Editing a minibinder against a corrinoid adenosyltransferase

The surface this binder covers is a stretch of helices and an adjoining loop on a corrinoid adenosyltransferase from Candidatus Shapirobacteria. Isoleucines and aromatic rings lie across it, with charged side chains around the edges. The binder, 82 residues long, lays its first two helices against it.

Target sequence: MITTKTGDNGWTGYGGKKVRKDNPIIEAIGILDELQAVLSIINYQLRITNFRKIIVDIQKIMSGKKTEVNLDVEIKRLEEKVKPVNKFIIFSNKKAIYLNWARTVTRRAERRAMALKDKKALEYLNRLSKFIYLKARETEEK

Starting binder: QSLKDVVVDVVFALAYAAQKIQNYIAENPKKLSPAQRAALEKITASLQAQIRQLLPLYRALNAAADDDDDDDDDDDRRRRRQ

Structure prediction before any mutation:
């Protein structure tokens, strides 16, 4: 048995948690781990409400567990402050730039997390990128 | 100033530099020759790769002691720019 085999009978869904060493599930876990570190670094400097709980939720996704933070509530609250725009936004404020960096990592993590086949996790990551975008917009427009 | 603080400062400086280059490219699509654009994109990728090299170090430092998380709340009071 070659430990580098991917995609054969060793692939189990995210909730099944049996993974092979170098298959796409392991790569998805690695990107989520990177995302945790990025969010931790940003929170260390910027102290964003709920980021510690969001970092724990990323860890829960990595282990097939249920997330806690309701990002829809947070997004709705931000949408009351930040009007939708019909164009690309180029961030120039330093803190907004750091938040947008976290957003780009989150978007990459979402694409790689498709290998987990976990609709709830993908939905969470999609909402997380929107939440971070709105935080960056709020920071830029102050 | 702790090593963790230095690593965080370096990561933010690299992220800021990469974004400034990306902003310039996006704002000036007709001013850049293909060679200039390629060079800037290569520099951006190098900056992002250096950030990724620092993440394991940050994680090791972040895990080393609990008091860094609690009493290091003055991280935003360190010599960070206003």
């Amino acid at each position: 048995m070659i430990t580098t085999k991917t995609g054969d009978n060793g692939w189990t869904g995210y909730g099944g948690k049996k993974v092979r060493k170098d298959n796409p599930i392991i790569e998805a876990i690695g990107i989520l781990d990177e995302l945790q570190a990025v969010l931790s670094i940003i929170n260390y400097q910027l102290r964003i409400t709920n980021f510690r709980k969001i970092i724990v939720d990323i860890q829960k996704i990595m282990s097939g567990k249920k997330t806690e933070v309701n990002l829809d509530v947070e997004i709705k609250r931000l949408e009351e402050k930040v009007k939708p725009v019909n164009k690309f936004i180029i961030f120039s404020n330093k803190k907004a730039i750091y938040l947008n960096w976290a957003r780009t990592v989150t978007r990459r993590a979402e694409r790689r997390a498709m290998a987990l086949k976990d609709k709830k996790a993908l939905e969470y990551l999609n909402r997380l990128s929107k939440f971070i975008y709105l935080k960056a917009r709020e920071t830029e427009e102050k | 100033q702790s090593l963790k603080d230095v690593v965080v400062d370096v990561v933010f400086a690299l992220a800021y530099a990469a974004q400034k280059i990306q902003n310039y490219i996006a704002e000036n699509p007709k001013k850049l020759s293909p060679a200039q654009r390629a060079a800037l994109e290569k520099i951006t990728a190098s900056l992002q790769a250096q950030i990724r090299q620092l993440l394991p170090l940050y994680r090791a430092l972040n895990a080393a002691a609990d008091d860094d998380d609690d009493d290091d709340d003055d991280d935003d009071r360190r010599r960070r720019r206003q």

Nothing here is measured in a lab: every structure is computed, and every outcome is a prediction drawn from the modelled interface. Each mutant is made from, and compared with, the best design so far, called the template. Edits are always in the binder.

1. What does Asp69Pro do? Asp69, in the binder's second helix, has no lasting contact with the target. Predicted affinity stays about level. The proline makes no contact either, so any disturbance it causes in the helix seems not to reach the interface. The template is unchanged.

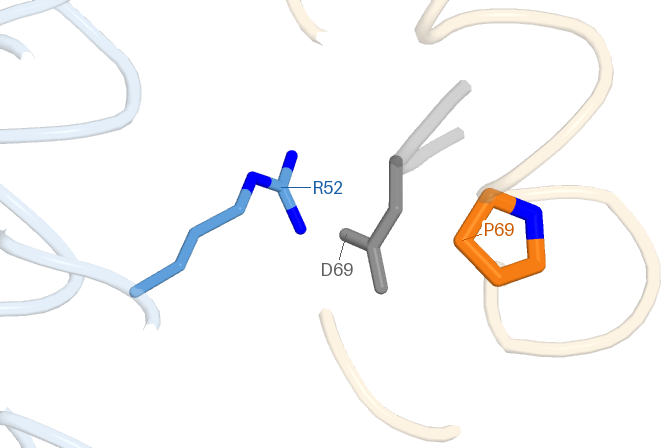
Asp69Pro near the target's Arg52, with the old side chain in gray, the new one in orange and target residues in blue. Here and below, any dashes link polar atoms that lie close in one sampled model; a bond that most other predictions lack is treated as absent in the text.

2. How does Lys4Leu fare? Lys4, early in the first helix, lies against the target's Tyr44. The mutant performs much like the template in silico and is not kept. Leucine rests on the same ring, while the binder's Val8 loses touch with the target's Ile41. A lysine's carbon chain and a leucine can probably serve this ring equally well.

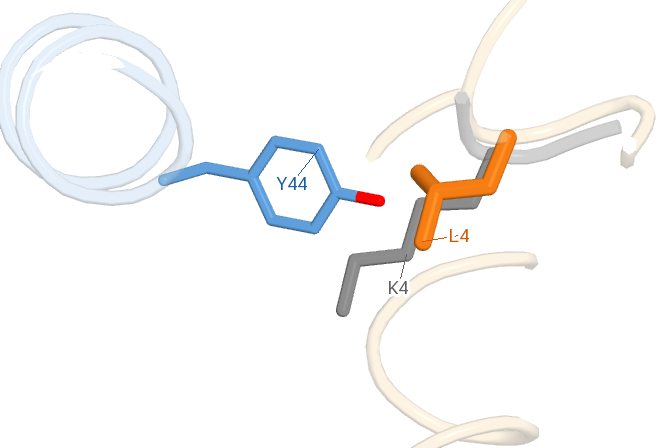
Lys4Leu beside the target's Tyr44.

3. What comes of Asp9Gly + Asp75Asn? Asp9, in the first helix, grazes the target's Gln45, and Asp75 sits in a loop with no steady partner. Predicted binding is about the same, so the template stays. Neither new residue holds a contact, and the target's Ala37 trades the binder's Leu55 for Arg59. These aspartates appear to contribute little.

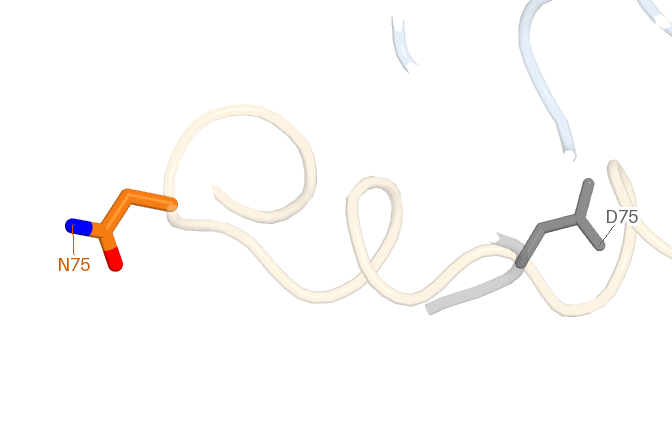
Asp75Asn, with the old binder laid onto the new pose and no target residue close enough to draw.

4. Where does Tyr16Lys + Asp75Phe lead? Tyr16, midway along the first helix, leans on the target's Lys94 and Ile97, while Asp75 is free of the target. The mutant underperforms in silico and is dropped. Its placement is too uncertain for contacts to be read. Replacing a ring with a positive charge beside Lys94 is a plausible cause, though the phenylalanine may share the blame.

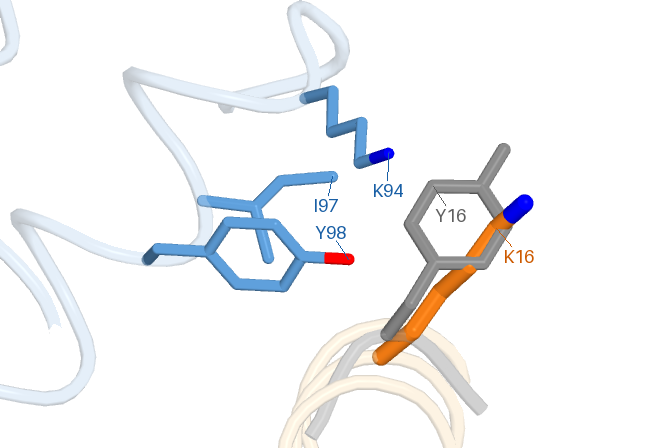
Tyr16Lys with the target's Lys94, Ile97 and Tyr98.

5. What is the effect of Glu27Tyr? Glu27, near the end of the first helix, touches Ile90 in the target's loop. Predicted affinity holds steady, and the edit is left behind. The tyrosine keeps Ile90 and also reaches the target's Phe88, so extra hydrophobic contact at this edge does not necessarily bring a gain.

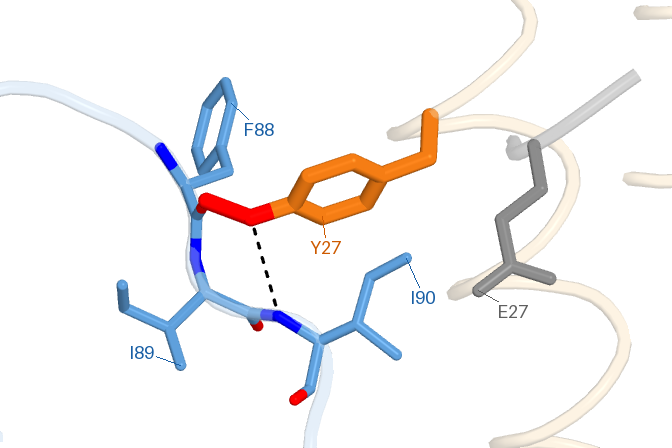
Glu27Tyr by the target's Phe88, Ile89 and Ile90.

6. How does Ala17Ile + Tyr58Phe compare? Ala17, in the first helix, has no target partner. Tyr58, in the second, sits against the target's Ser40 and Ile41 and hydrogen-bonds to Ser40, including its backbone. The mutant is predicted to bind better and becomes the template. Phe58 gives up the hydrogen bonds but keeps both neighbors and adds the target's Tyr44, while Ile17 stays out of contact. Elsewhere, the binder's Gln19 gains the target's Trp101, Leu55 shifts from Glu34 toward Ile41, and Arg59 meets Ala37 but loses its bond to the backbone of Asp33. A plain ring may settle better here, or Ile17 may steady the binder; the pair cannot be separated.

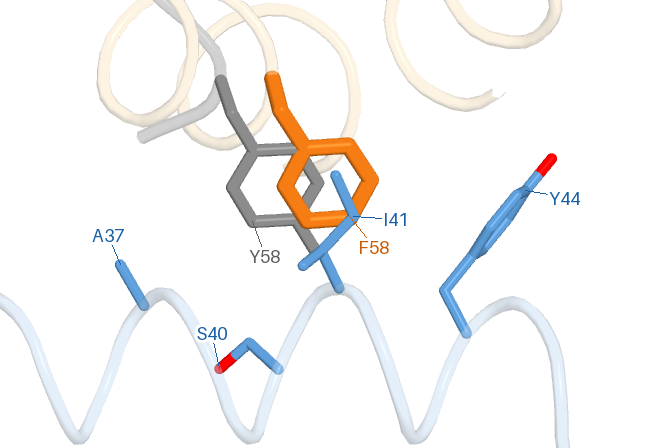
Tyr58Phe among the target's Ala37, Ser40, Ile41 and Tyr44.

7. What happens with Lys4Glu + Val8Ala + Phe12Tyr? All three lie along the first helix. Lys4 and Val8 meet the target's Tyr44, and Phe12 nestles among its Ile41, Ile42, Gln45, Tyr98 and Trp101. Predicted affinity falls sharply, and the template stands. No dependable binding arrangement emerges. A hydroxyl in a largely greasy pocket, a smaller side chain at 8 and a reversed charge at 4 could each contribute.

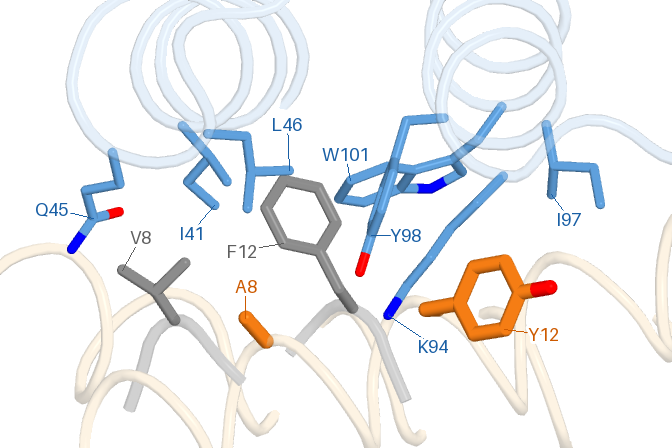
Phe12Tyr and Val8Ala, with target residues including Ile41, Gln45, Tyr98 and Trp101.

8. What does Phe12Leu do by itself? Phe12 occupies that same target pocket, between Ile41, Ile42, Gln45, Tyr98 and Trp101. This mutant outperforms the template in silico and replaces it. Leucine keeps Ile41, Gln45 and Tyr98 but no longer reaches Ile42 or Trp101. The binder's Asn23 regains a hydrogen bond to the backbone of the target's Phe91, while Leu55 lets go of Ile41 and Phe58 of Tyr44. A smaller hydrophobic side chain probably lets the helix seat more comfortably, even with less contact in the pocket.

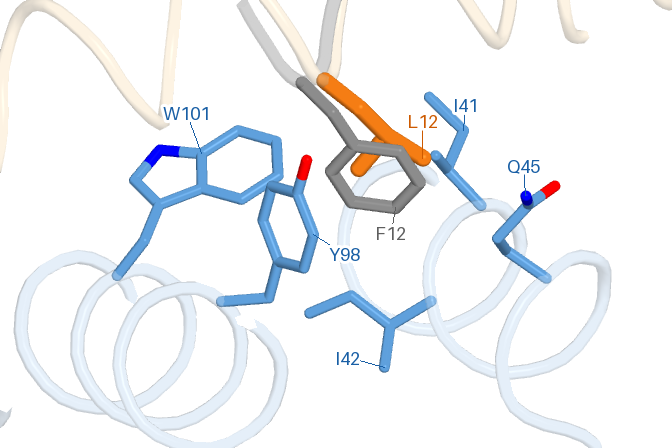
Phe12Leu amid the target's Ile41, Ile42, Gln45, Tyr98 and Trp101.

9. How does Tyr16Arg + Lys20Tyr turn out? Tyr16 now lies against the target's Lys94, Ile97 and Tyr98, and Lys20, a turn further on, just brushes Ile97. The pair is predicted to bind worse and is discarded. Arg16 keeps Lys94 and Ile97 but loses Tyr98, and it brings its positive charge close to that of Lys94. Tyr20 finds no partner. Repulsion and lost ring contact are likely costs, although neither edit is tested alone.

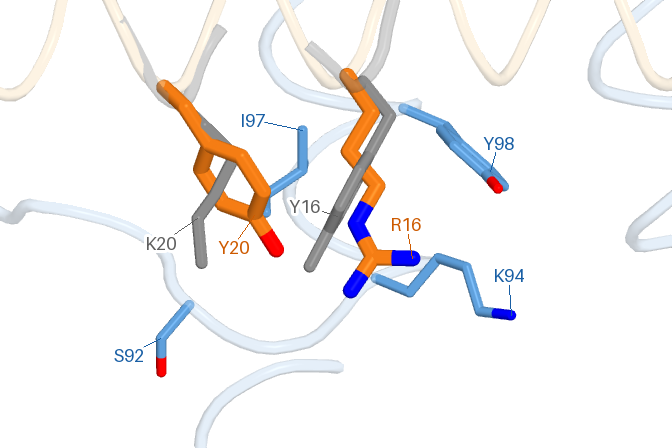
Tyr16Arg and Lys20Tyr near the target's Ser92, Lys94, Ile97 and Tyr98.

10. What about Tyr16Trp? The template's tyrosine again spans the target's Lys94, Ile97 and Tyr98. Predicted affinity falls, so tyrosine stays. Tryptophan touches the same residues, but the binder's Gln19 loses its hydrogen bond to the target's Asn100. The bulkier ring may nudge the helix out of position, which suggests that being aromatic is not enough here.

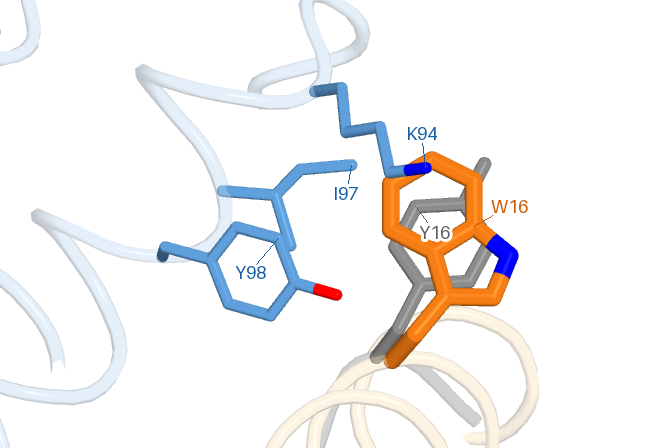
Tyr16Trp against the target's Lys94, Ile97 and Tyr98.

11. What follows from Asp9Glu + Asn62Glu? Neither Asp9 in the first helix nor Asn62 in the second has a steady hold on the target. Predicted affinity rises, and both edits enter the template. Glu9 remains out of contact and Glu62 only skims the target's Ser40, so the contacts do not explain the gain. Glutamate favors helices more than either old residue does, which might help.

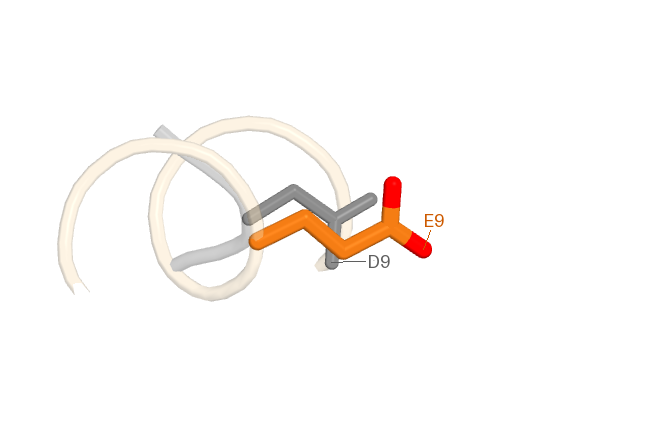
Asp9Glu, with no target residue near enough to draw.

12. How does Leu12Gln + Leu55Ile perform? Leu12 sits among the target's Ile41, Gln45 and Tyr98, and Leu55, in the second helix, covers its Glu34 and Ala37. The mutant underperforms by a wide margin in silico and is set aside. The two chains cannot be placed together reliably. A polar amide probably suits the pocket at 12 poorly, but isoleucine, which branches close to the backbone, could also upset the fit at 55.

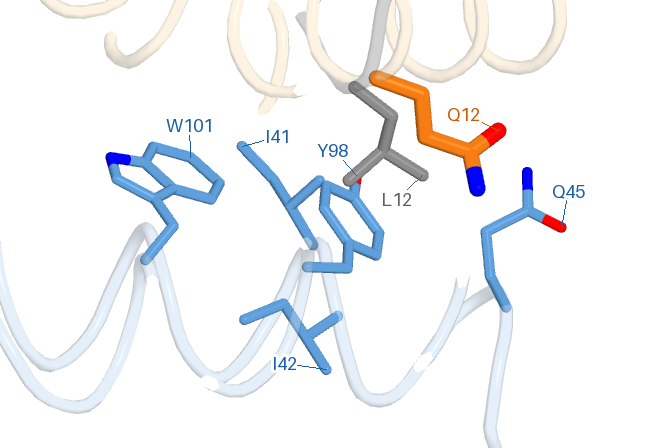
Leu12Gln with the target's Ile41, Ile42, Gln45, Tyr98 and Trp101.

13. What does Glu62Lys change? Glu62 makes only glancing contact with the target's Ser40. The mutant is predicted to bind worse, and the template keeps its glutamate. Lysine has no steady contact at all. So faint a touch hardly explains the drop; a broader charge effect is possible, since the binder's Arg59 and the target's Arg47 and Lys94 are already positive.

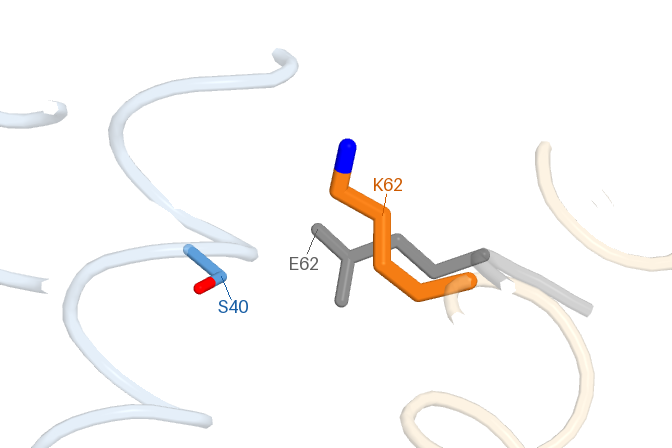
Glu62Lys beside the target's Ser40.

14. What results from Lys4Leu + Gln36Glu + Ile43Arg? Lys4 rests on the target's Tyr44, while the binder's Gln36 and Ile43, both in its second helix, are clear of the target. The mutant outperforms the template in silico, and all three edits are carried forward. Leu4 stays on Tyr44, Glu36 and Arg43 find no target partner, and the binder's Arg59 recovers its hydrogen bond to the backbone of the target's Asp33. Lys4Leu alone was neutral earlier, so the other edits may be acting indirectly through the binder's own helix.

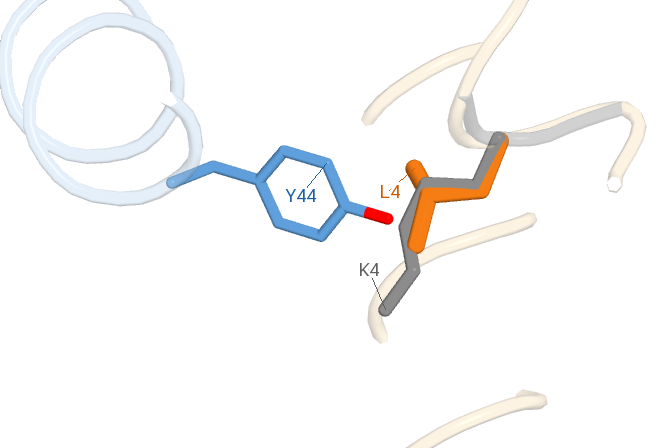
Lys4Leu next to the target's Tyr44.

15. How does Val11Ile do? Val11, in the first helix, touches the target's Ile41 and Trp101. Predicted affinity is essentially unmoved, and valine is retained. Isoleucine meets the same residues, so the site appears to accept an extra carbon without rewarding it.

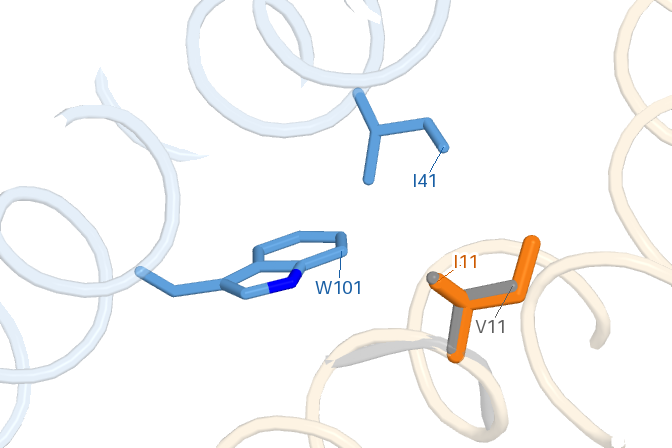
Val11Ile with the target's Ile41 and Trp101.

16. What does the reversal Leu4Lys show? Leu4 lies on the target's Tyr44. The mutant is predicted to bind about as well as the template, which keeps its leucine. Lysine takes up the same contact. The two residues again look interchangeable, which points to Gln36Glu, Ile43Arg or both as the source of the gain in mutant 14.

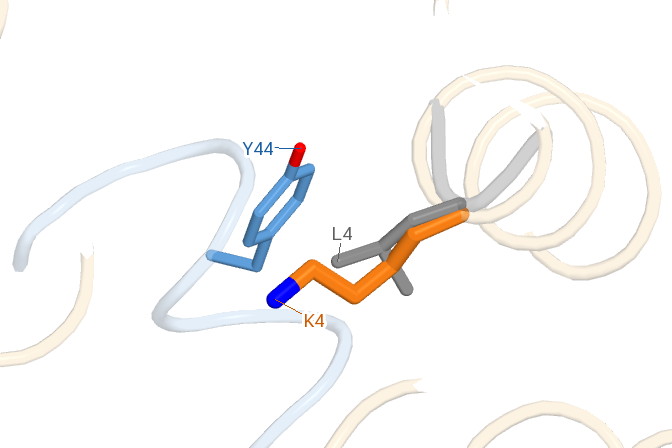
Leu4Lys at the target's Tyr44.

17. What happens with Tyr16Glu + Arg59Lys? Tyr16 contacts the target's Lys94, Ile97 and Tyr98. Arg59, in the second helix, forms a salt bridge with the target's Asp33, hydrogen-bonds to its backbone and touches Ala37. Predicted affinity falls, and neither edit is kept. Glu16 loses Tyr98 and forms no salt bridge with Lys94. Lys59 keeps its salt bridge and Ala37 but not the backbone bond, and the binder's Gln19 slips off the target's Trp101. Either edit could be responsible, but losses with both charges at 16 suggest that tyrosine's shape matters.

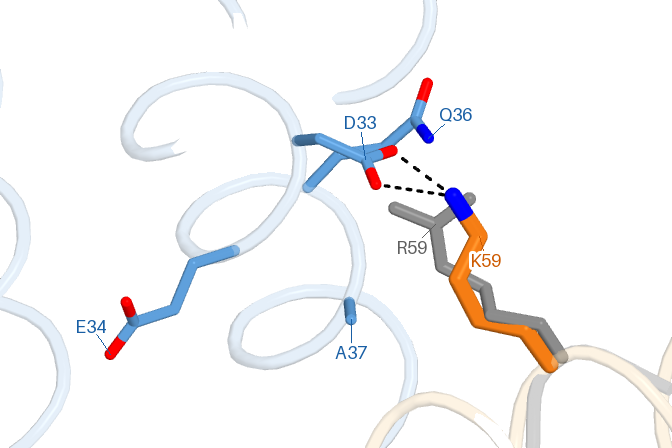
Arg59Lys by the target's Asp33, Glu34, Gln36 and Ala37.

18. How does Leu4Val + Leu12Tyr fare? Leu4 meets the target's Tyr44, and Leu12 its Ile41, Gln45 and Tyr98. The mutant is predicted to bind far worse and is rejected. Val4 still touches Tyr44. Tyr12 keeps the leucine's partners, adds Ile42 and Trp101, and hydrogen-bonds to the backbone of Ile41. Despite these contacts, it probably crowds the pocket and buries a hydroxyl at a cost. Tyr12 also features in the steep drop of mutant 7, though it is never tested alone.

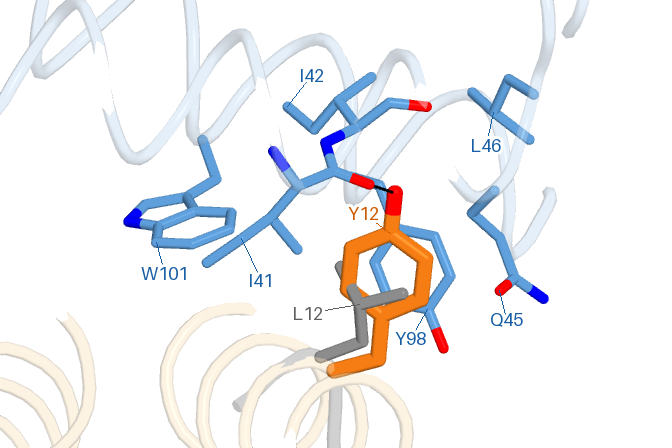
Leu12Tyr among the target's Ile41, Ile42, Gln45, Leu46, Tyr98 and Trp101.

The best design overall is mutant 14, which is predicted to bind far better than the starting binder and has a confidently modelled interface. It carries Lys4Leu + Asp9Glu + Phe12Leu + Ala17Ile + Gln36Glu + Ile43Arg + Tyr58Phe + Asn62Glu.

Final binder: QSLLDVVVEVVLALAYIAQKIQNYIAENPKKLSPAERAALEKRTASLQAQIRQLLPLFRALEAAADDDDDDDDDDDRRRRRQ

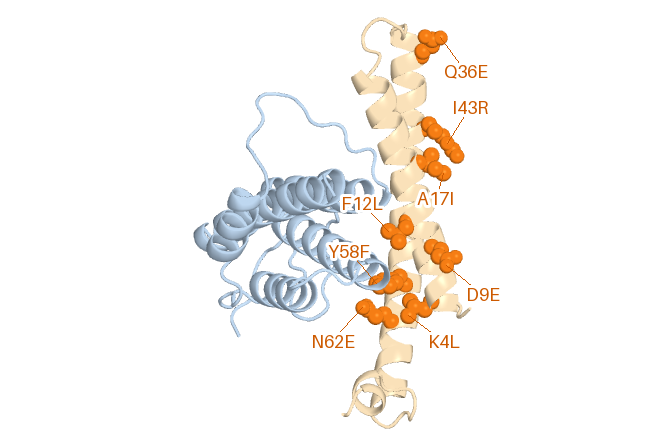
The whole final complex, with the target in pale blue, the binder in pale orange and the side chains that differ from the start as orange spheres.

The predictions favor a hydrophobic face on the binder's first helix, laid across the target's Ile41, Tyr44, Tyr98 and Trp101. Position 12 does best with leucine, ahead of phenylalanine, and position 16 with tyrosine against the target's Lys94, Ile97 and Tyr98. Position 11 accepts valine or isoleucine, and position 4 leucine or lysine. The binder's Val8 and Ala15 complete this face, while Asp5, Gln19 and Asn23 hydrogen-bond to the target's Tyr44, Asn100 and Phe91 backbone, respectively.

On the second helix, the favored design has hydrophobic Ile51, Leu55 and Phe58, with Arg52 and Arg59 paired to the target's Glu34 and Asp33. Glutamate is preferred to lysine at 62. Several of these residues are never varied alone, so their roles are inferred from the modelled structure.

The predictions argue against tyrosine or glutamine at 12 and charged residues at 16, all seen only alongside other edits, and directly against tryptophan at 16. Overall they favor a comfortable fit over added bulk or extra contacts, and they suggest that residues away from the target deserve attention too.